Shaping a minibinder against an RNA 2',3'-cyclic phosphodiesterase

The target is an RNA 2',3'-cyclic phosphodiesterase from the Patescibacteria group: MKRIFLGIDLPHELKNKIEKLKNEYQLKNLPIKLVEPENSHIAFKFLADLTDEQIARVAETVSRAVENFKCFNVSISGCLAFPNFEHARVLALKVVSPNLNGLATKLFSRFNELDFIEPEQRPYAPHVTLGRIKDTLTLSQQQKISQLKFGAEFLVDRLQLFHSQLTADGPAYAVLKNFQLK

The starting design is a three-helix minibinder of 66 residues: DDILDKAYDELDELIDNNDIDDDAYFDIQSALEAAFDKNKDATDEELKKVVEEIIKRFAKQIKRRR

A model of the two together, with the target as the first chain:
């Protein structure tokens, strides 16, 4: 079985901008485990551990869902904290695109038809994870991250199925399949 | 809330033990937060059962280690 998620890899230039952001705001000085730049992405859905047959069925489902879906731009902006800034556990950048939300709705509807996939009923909250907060932030630290400013845009022209392999050095993501948009 | 805090302790242990990644962590976190919002009028015992069910279901989906 392989651990699978569906998502969008980021352009190299965007990953570089995110690294500059981490340095500008000195995020390494917070009690935060930062995501390595090679692992930066926008996730649609965590699919858990799947057999090769189940992966093939997921891949077919994704291919049909995107068959006539056009490429679209996404905007990435300043900071989100999950569940909120006061009790932050995950720090992220906000992703905004009506087309991304539309594609997510279509994908989740199709995935809910697969009996081995956990149904998704929660609102989709697209984001780029910056890191996991490992300890309570001071008020000063909370104010710093809440005022984080970022702006970028890129064209989404494909989706990927990722294999997540947990190694001693953290997760390693491998692309199993690309799904081109029109 | 003490029940939610204990759930996060279990979730933090999973990721710190390298049993899950950030996407899995976020997925479970989102399920826990949604369950607490949906069950605002539930008793502590009911909330505890809902939390245990969420973590057990997810743990079964990722406990396929060789």

The binder's helix 2 lies across target strands bearing F46, F82, V90 and H127, surrounded by the target arginines R3, R89, R122 and R132. Helix 1 meets R89 and R132, while helix 3 reaches target A48 and E118. All structures here are models, and their binding outcomes are computed, not measured. Each trial mutates the working design, the best so far.

Trial 1 makes D21→K/D27→W, and predicted affinity falls sharply. Binder D21 had hydrogen-bonded to target S164, and D27 had formed a salt bridge with target R122. The variant cannot be placed reliably, so its contacts are unknown, though removing two acids beside so many arginines is plausibly costly.

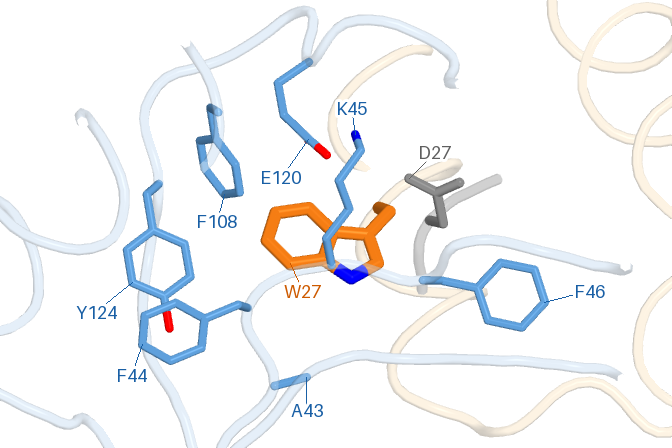
D27→W, with the old side chain gray, the new one orange, and target residues including F46, E120 and Y124 blue. In every panel, a dashed line is a polar contact in that particular model; the text goes by what most predictions agree on, which may be fewer bonds.

In trial 2, the F26→S/Q29→I variant is predicted to bind much less strongly. On helix 2, F26 had rested against target F82 and H127, a space serine hardly fills. Binder I29 trades a hydrogen bond to the backbone of target F82 for wider packing. The lost ring is a likely cause, but the mutations are not tested apart.

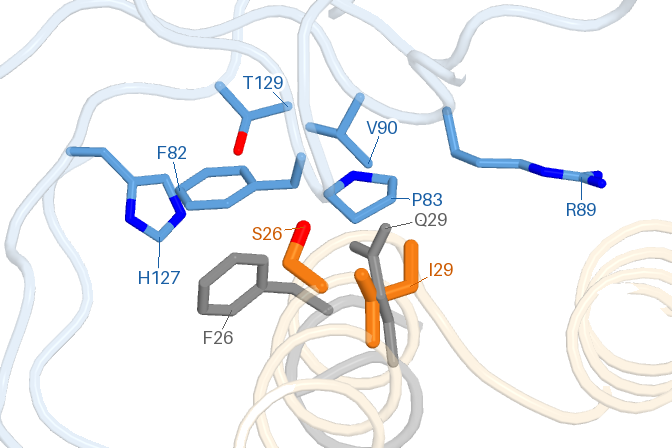
F26→S/Q29→I among target F82, P83, V90 and H127.

Trial 3, Q29→L/S30→M, is a keeper, predicted to bind better. Binder L29 gives up the same hydrogen bond and spreads over target F82, P83, R89 and V90. Binder M30 reaches F82 and P83, where serine met only target R122. Covering this nonpolar patch with greasy side chains probably explains the gain, and both enter the working design.

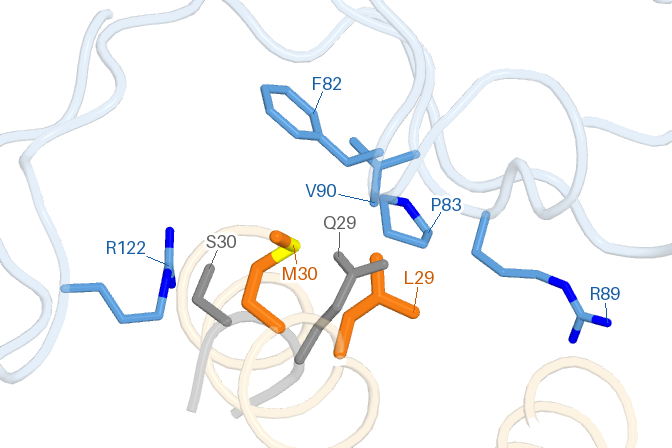
Q29→L/S30→M beside target F82, P83, R89, V90 and R122.

Trial 4 makes D22→M/A34→D, and predicted affinity stays about level. On helix 2, M22 loses the salt bridge to target R132 but still lies against it and adds target V90, while binder D34 only grazes target R122. Packing may offset the lost charge pair. Neither mutation is kept.

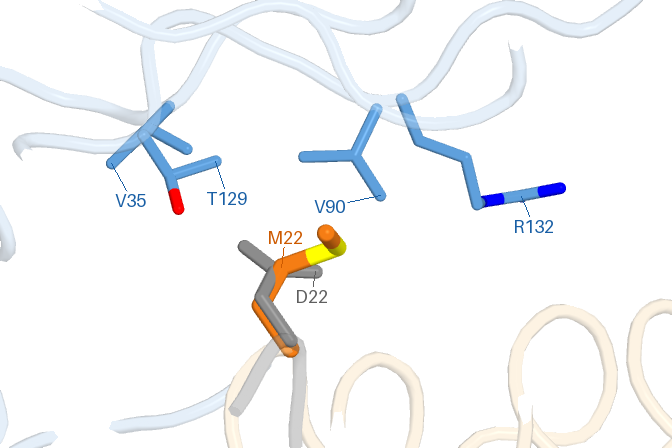
D22→M near target V35, V90, T129 and R132.

In trial 5, the I15→M/A31→S variant is expected to bind less strongly. Neither original residue holds a steady contact in the working design. Now M15 on helix 1 leans on target R132, and S31 on helix 2 brushes target R122. Binder D2 and D5 leave target H87, but they did so harmlessly in trial 4, so the contacts do not explain the decline.

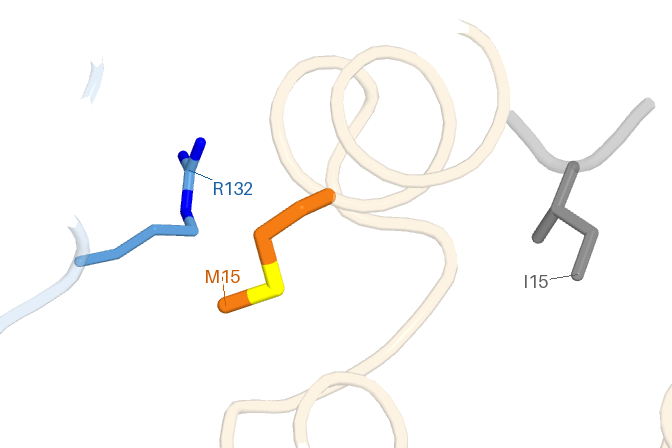
I15→M beside target R132, with the old binder overlaid on the new pose.

Trial 6, D23→T/Q61→F, is dropped, predicted to bind far worse. Binder T23 exchanges a hydrogen bond to target H41 for contact with target F5. On helix 3, F61 keeps its backbone bond to target R3 but moves from target F46 to A48 and D49. Either the missing hydrogen bond or the bulky ring could be responsible.

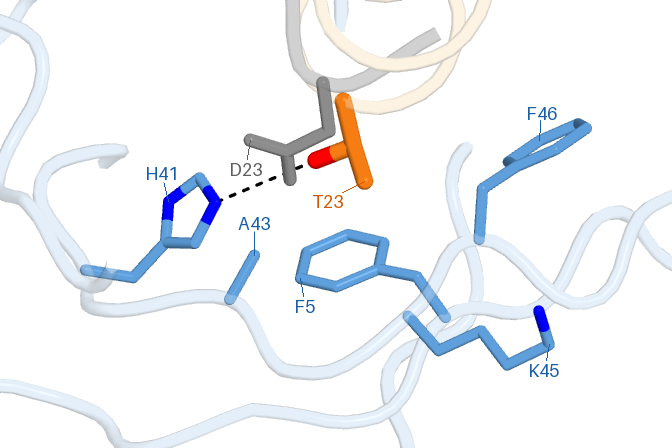
D23→T among target F5, H41 and F46.

Trial 7 makes D2→L/D9→Q, and predicted affinity declines. On helix 1, D2 had hydrogen-bonded to target H87 and D9 had paired with target R89. Neither replacement finds a lasting partner. Since the H87 contacts seem dispensable, the salt bridge is the likelier loss to matter.

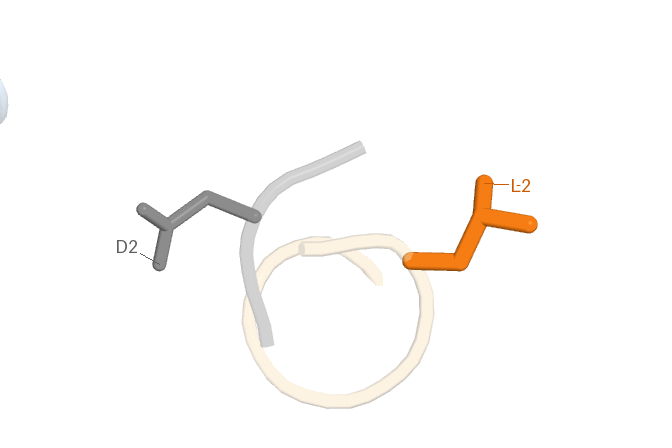
D2→L, with the old binder overlaid on the new pose and no target residue near enough to draw.

In trial 8, the N18→V/F26→E variant is predicted to bind less strongly. In the binder's loop, valine cannot keep asparagine's hydrogen bond to the backbone of target A168. Binder E26 gains hydrogen bonds to target H127 and T129 but leaves target F82. Those bonds may not repay the cost of stripping water from a charge.

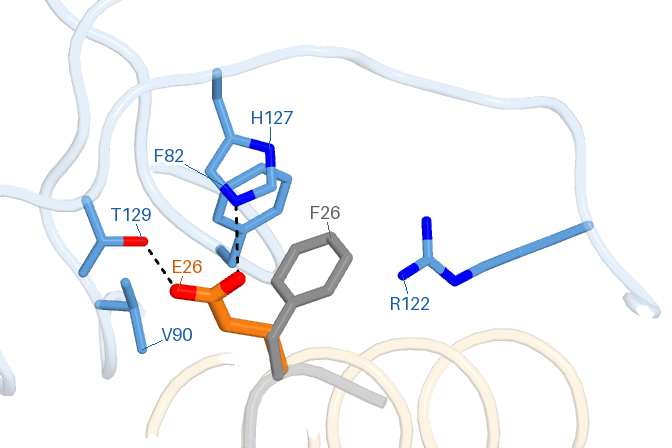
F26→E among target F82, V90, H127 and T129.

Trial 9, I20→D/I62→D, is set aside, predicted to bind worse. Both loop isoleucines had only skimmed the target, and both aspartates form salt bridges with target R3. However, binder D62 also sits near target D49, and repulsion between them may help outweigh the new pairs.

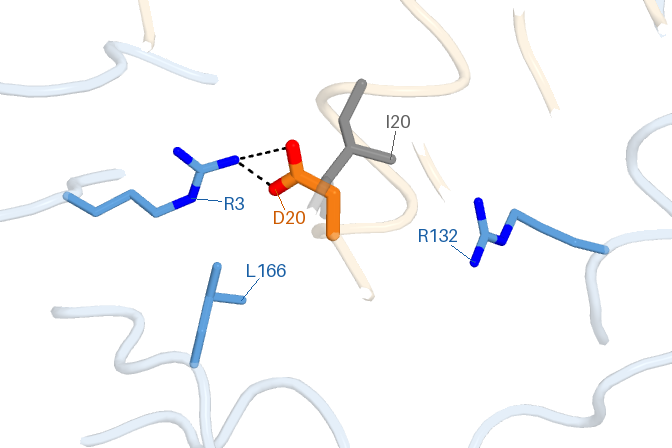
I20→D near target R3, R132 and L166.

Trial 10 makes D5→S/D27→I, and predicted affinity drops steeply. Binder S5 loses aspartate's contact with target H87 and its salt bridge to target R89. Binder I27 settles against target F46, which D27 had only grazed. The added packing apparently cannot make up for removing two acids from a positively charged site.

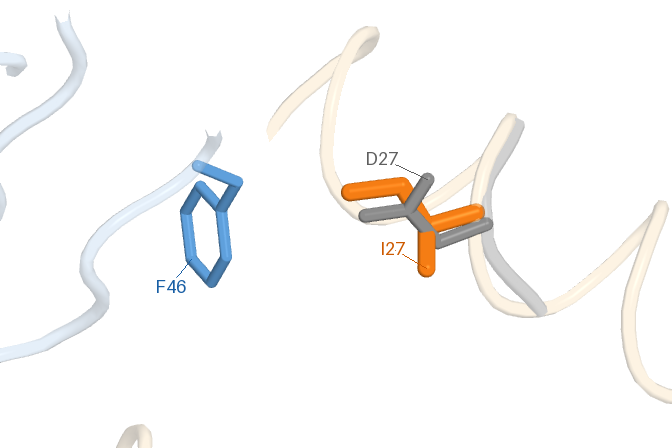
D27→I beside target F46.

In trial 11, the D2→S/D9→M/Y25→Q/I62→Q variant is computed to bind far less strongly. Binder S2 and M9 let go of target H87 and R89. Binder Q25 still meets target V90 and R132, though without a ring, and Q62 stays peripheral. The binder shifts, its D12 moving from target R89 to R132 and K134, so no single cause stands out.

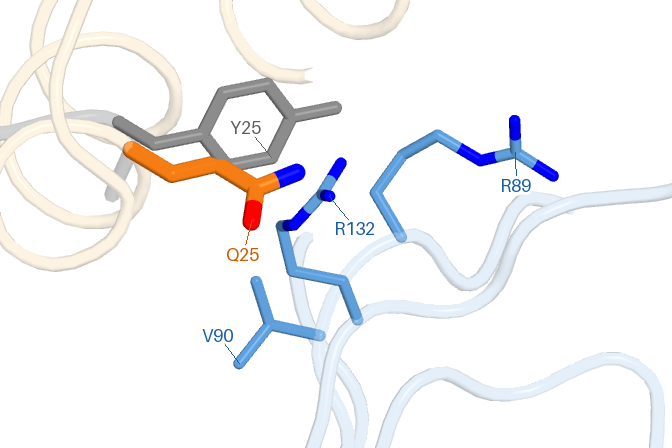
Y25→Q near target R89, V90 and R132.

Trial 12, L4→I/Y25→R, is dropped, with much weaker binding expected. Binder I4 touches target H87 as leucine did. Binder R25 gains a hydrogen bond to the backbone of target R89, but leaves target V90 and brings positive charge beside target R132. Tyrosine's neutral ring probably suits these neighbours better.

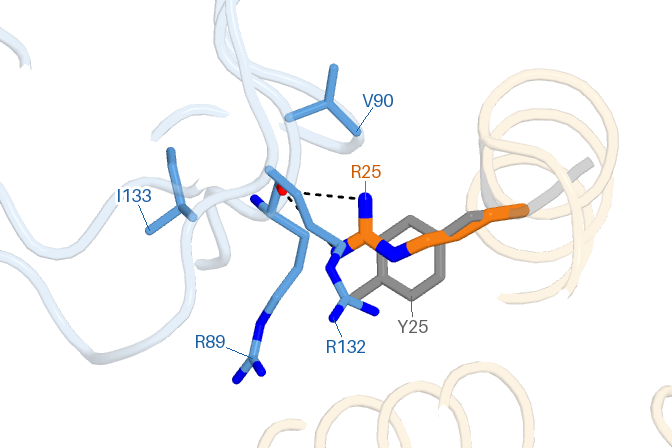
Y25→R among target R89, V90, R132 and I133.

Trial 13 makes M30→S/Q61→E, and predicted affinity falls. Binder E61 keeps glutamine's contacts with target R3 and F46, whereas binder S30 no longer reaches target F82 or P83. This supports a role for methionine in trial 3, although the new charge at position 61 could also contribute.

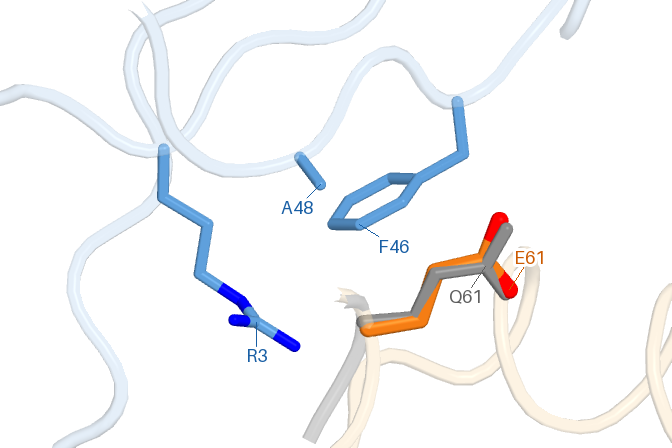
Q61→E near target R3, F46 and A48.

In trial 14, the D19→R/D22→M/F26→I/Q61→S variant is predicted to bind more strongly, and it becomes the working design. Binder I26 keeps target F82 and H127 and adds V90, while binder M22 gives up its salt bridge to lie along target T129 and R132. Binder R19 remains at the margin, and S61 retains glutamine's contacts. Binder D16 gains salt bridges to target R132 and K134 as D2 and D5 leave target H87. A better nonpolar fit is plausible, but M22 brought no net gain alongside D34, and the credit belongs to the set.

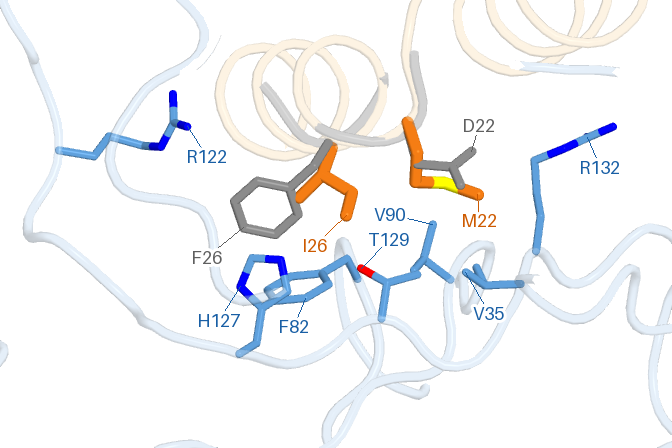
F26→I/D22→M among target F82, V90, H127, T129 and R132.

Trial 15 makes N18→E/R57→N, and predicted affinity declines greatly. Binder E18 rests on target L166 instead of bonding to the backbone of target T167. On helix 3, the shorter N57 loses arginine's hydrogen bond and packing with target Q121. Binder D21 and S61 also lose their bonds to target R3, suggesting that several anchors loosen together.

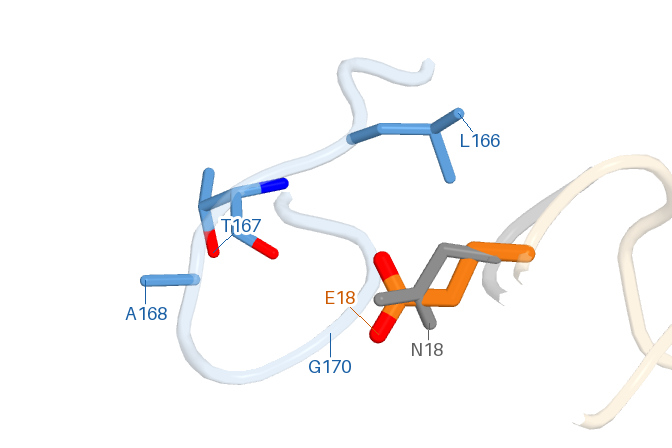
N18→E beside target L166, T167 and A168.

In trial 16, the Y8→R/A31→K variant is expected to bind less strongly. Binder R8 lies against target R89 as tyrosine did, but now like charges meet. Binder K31 forms a salt bridge with target E118, where alanine merely brushed target R122. Repulsion at R89, or the salt bridges lost by binder D16 and D21, may outweigh that gain.

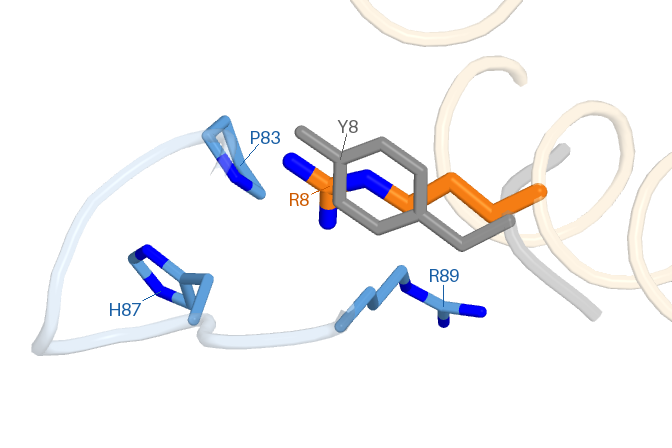
Y8→R near target P83, H87 and R89.

Trial 17, Y8→F/I20→L, is a keeper, predicted to bind better. Without the hydroxyl, binder F8 stays on target R89 and also meets target P83. Binder L20, like isoleucine, only skims target R3 and L166. The less polar ring may suit the proline, though leucine could also help the binder's loop. Both are carried forward.

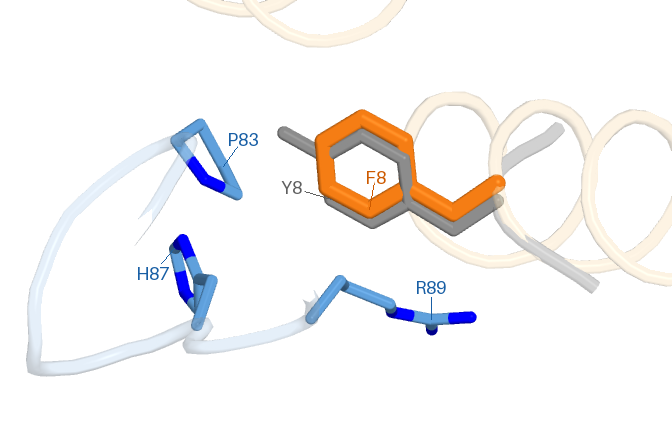
Y8→F near target P83, H87 and R89.

Trial 18 makes N18→G/E33→Y, and predicted affinity is about unchanged. Binder Y33 reproduces glutamate's contact with target P83 and hydrogen bond to target N84. Binder G18 loses the bond to target T167, which therefore seems not to be essential. The working design stands.

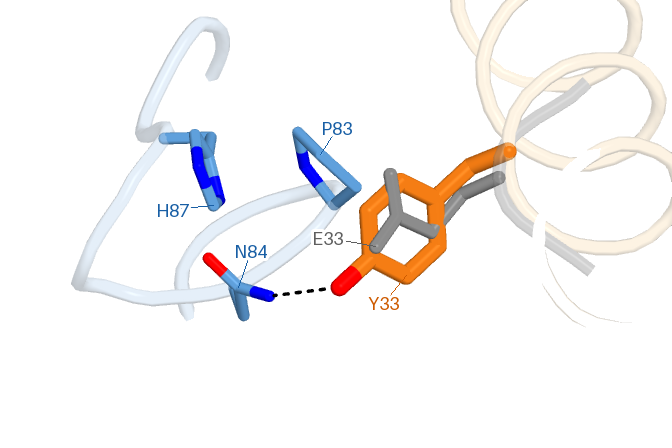
E33→Y beside target P83, N84 and H87.

The best design carries Y8→F/D19→R/I20→L/D22→M/F26→I/Q29→L/S30→M/Q61→S. Its interface is modelled with confidence, and it is predicted to bind far better than the start: DDILDKAFDELDELIDNNRLDMDAYIDILMALEAAFDKNKDATDEELKKVVEEIIKRFAKSIKRRR

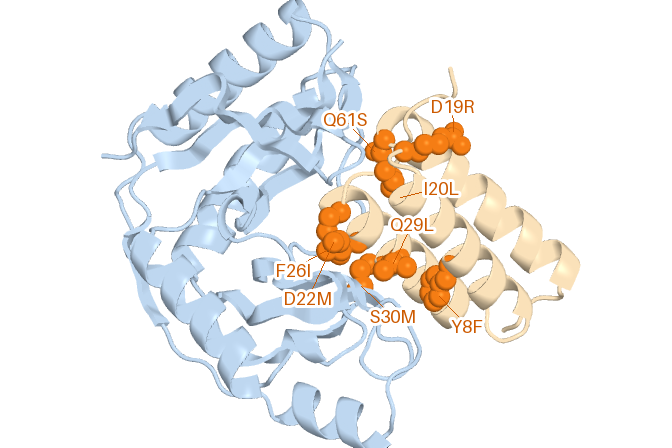
The final complex, with the target pale blue, the binder pale orange and the changed side chains as orange spheres.

The predictions favor a nonpolar face on helix 2, although every lesson here is inferred from grouped mutations. Binder I26 and M30 cover the target patch of F82, P83, V90 and H127, flanked by binder M22, L29 and the ring of Y25. On helix 1, they favor a neutral ring at position 8 and acids at 9, 12 and 16 facing target R89, R132 and K134. Polar anchors complete the interface: binder D21 holds target R3 and S164, and binder D23 holds target H41. Helix 3 contributes the long R57 against target E118 and Q121, and the small S61, whose backbone bonds to target R3.

The predictions disfavor positive charge at binder positions 8 and 25, serine or glutamate at 26, serine at 30, and giving up the acids at 5, 9, 21, 23 and 27. A new hydrogen bond or salt bridge is not enough by itself, since several variants gain one and are still predicted to bind worse.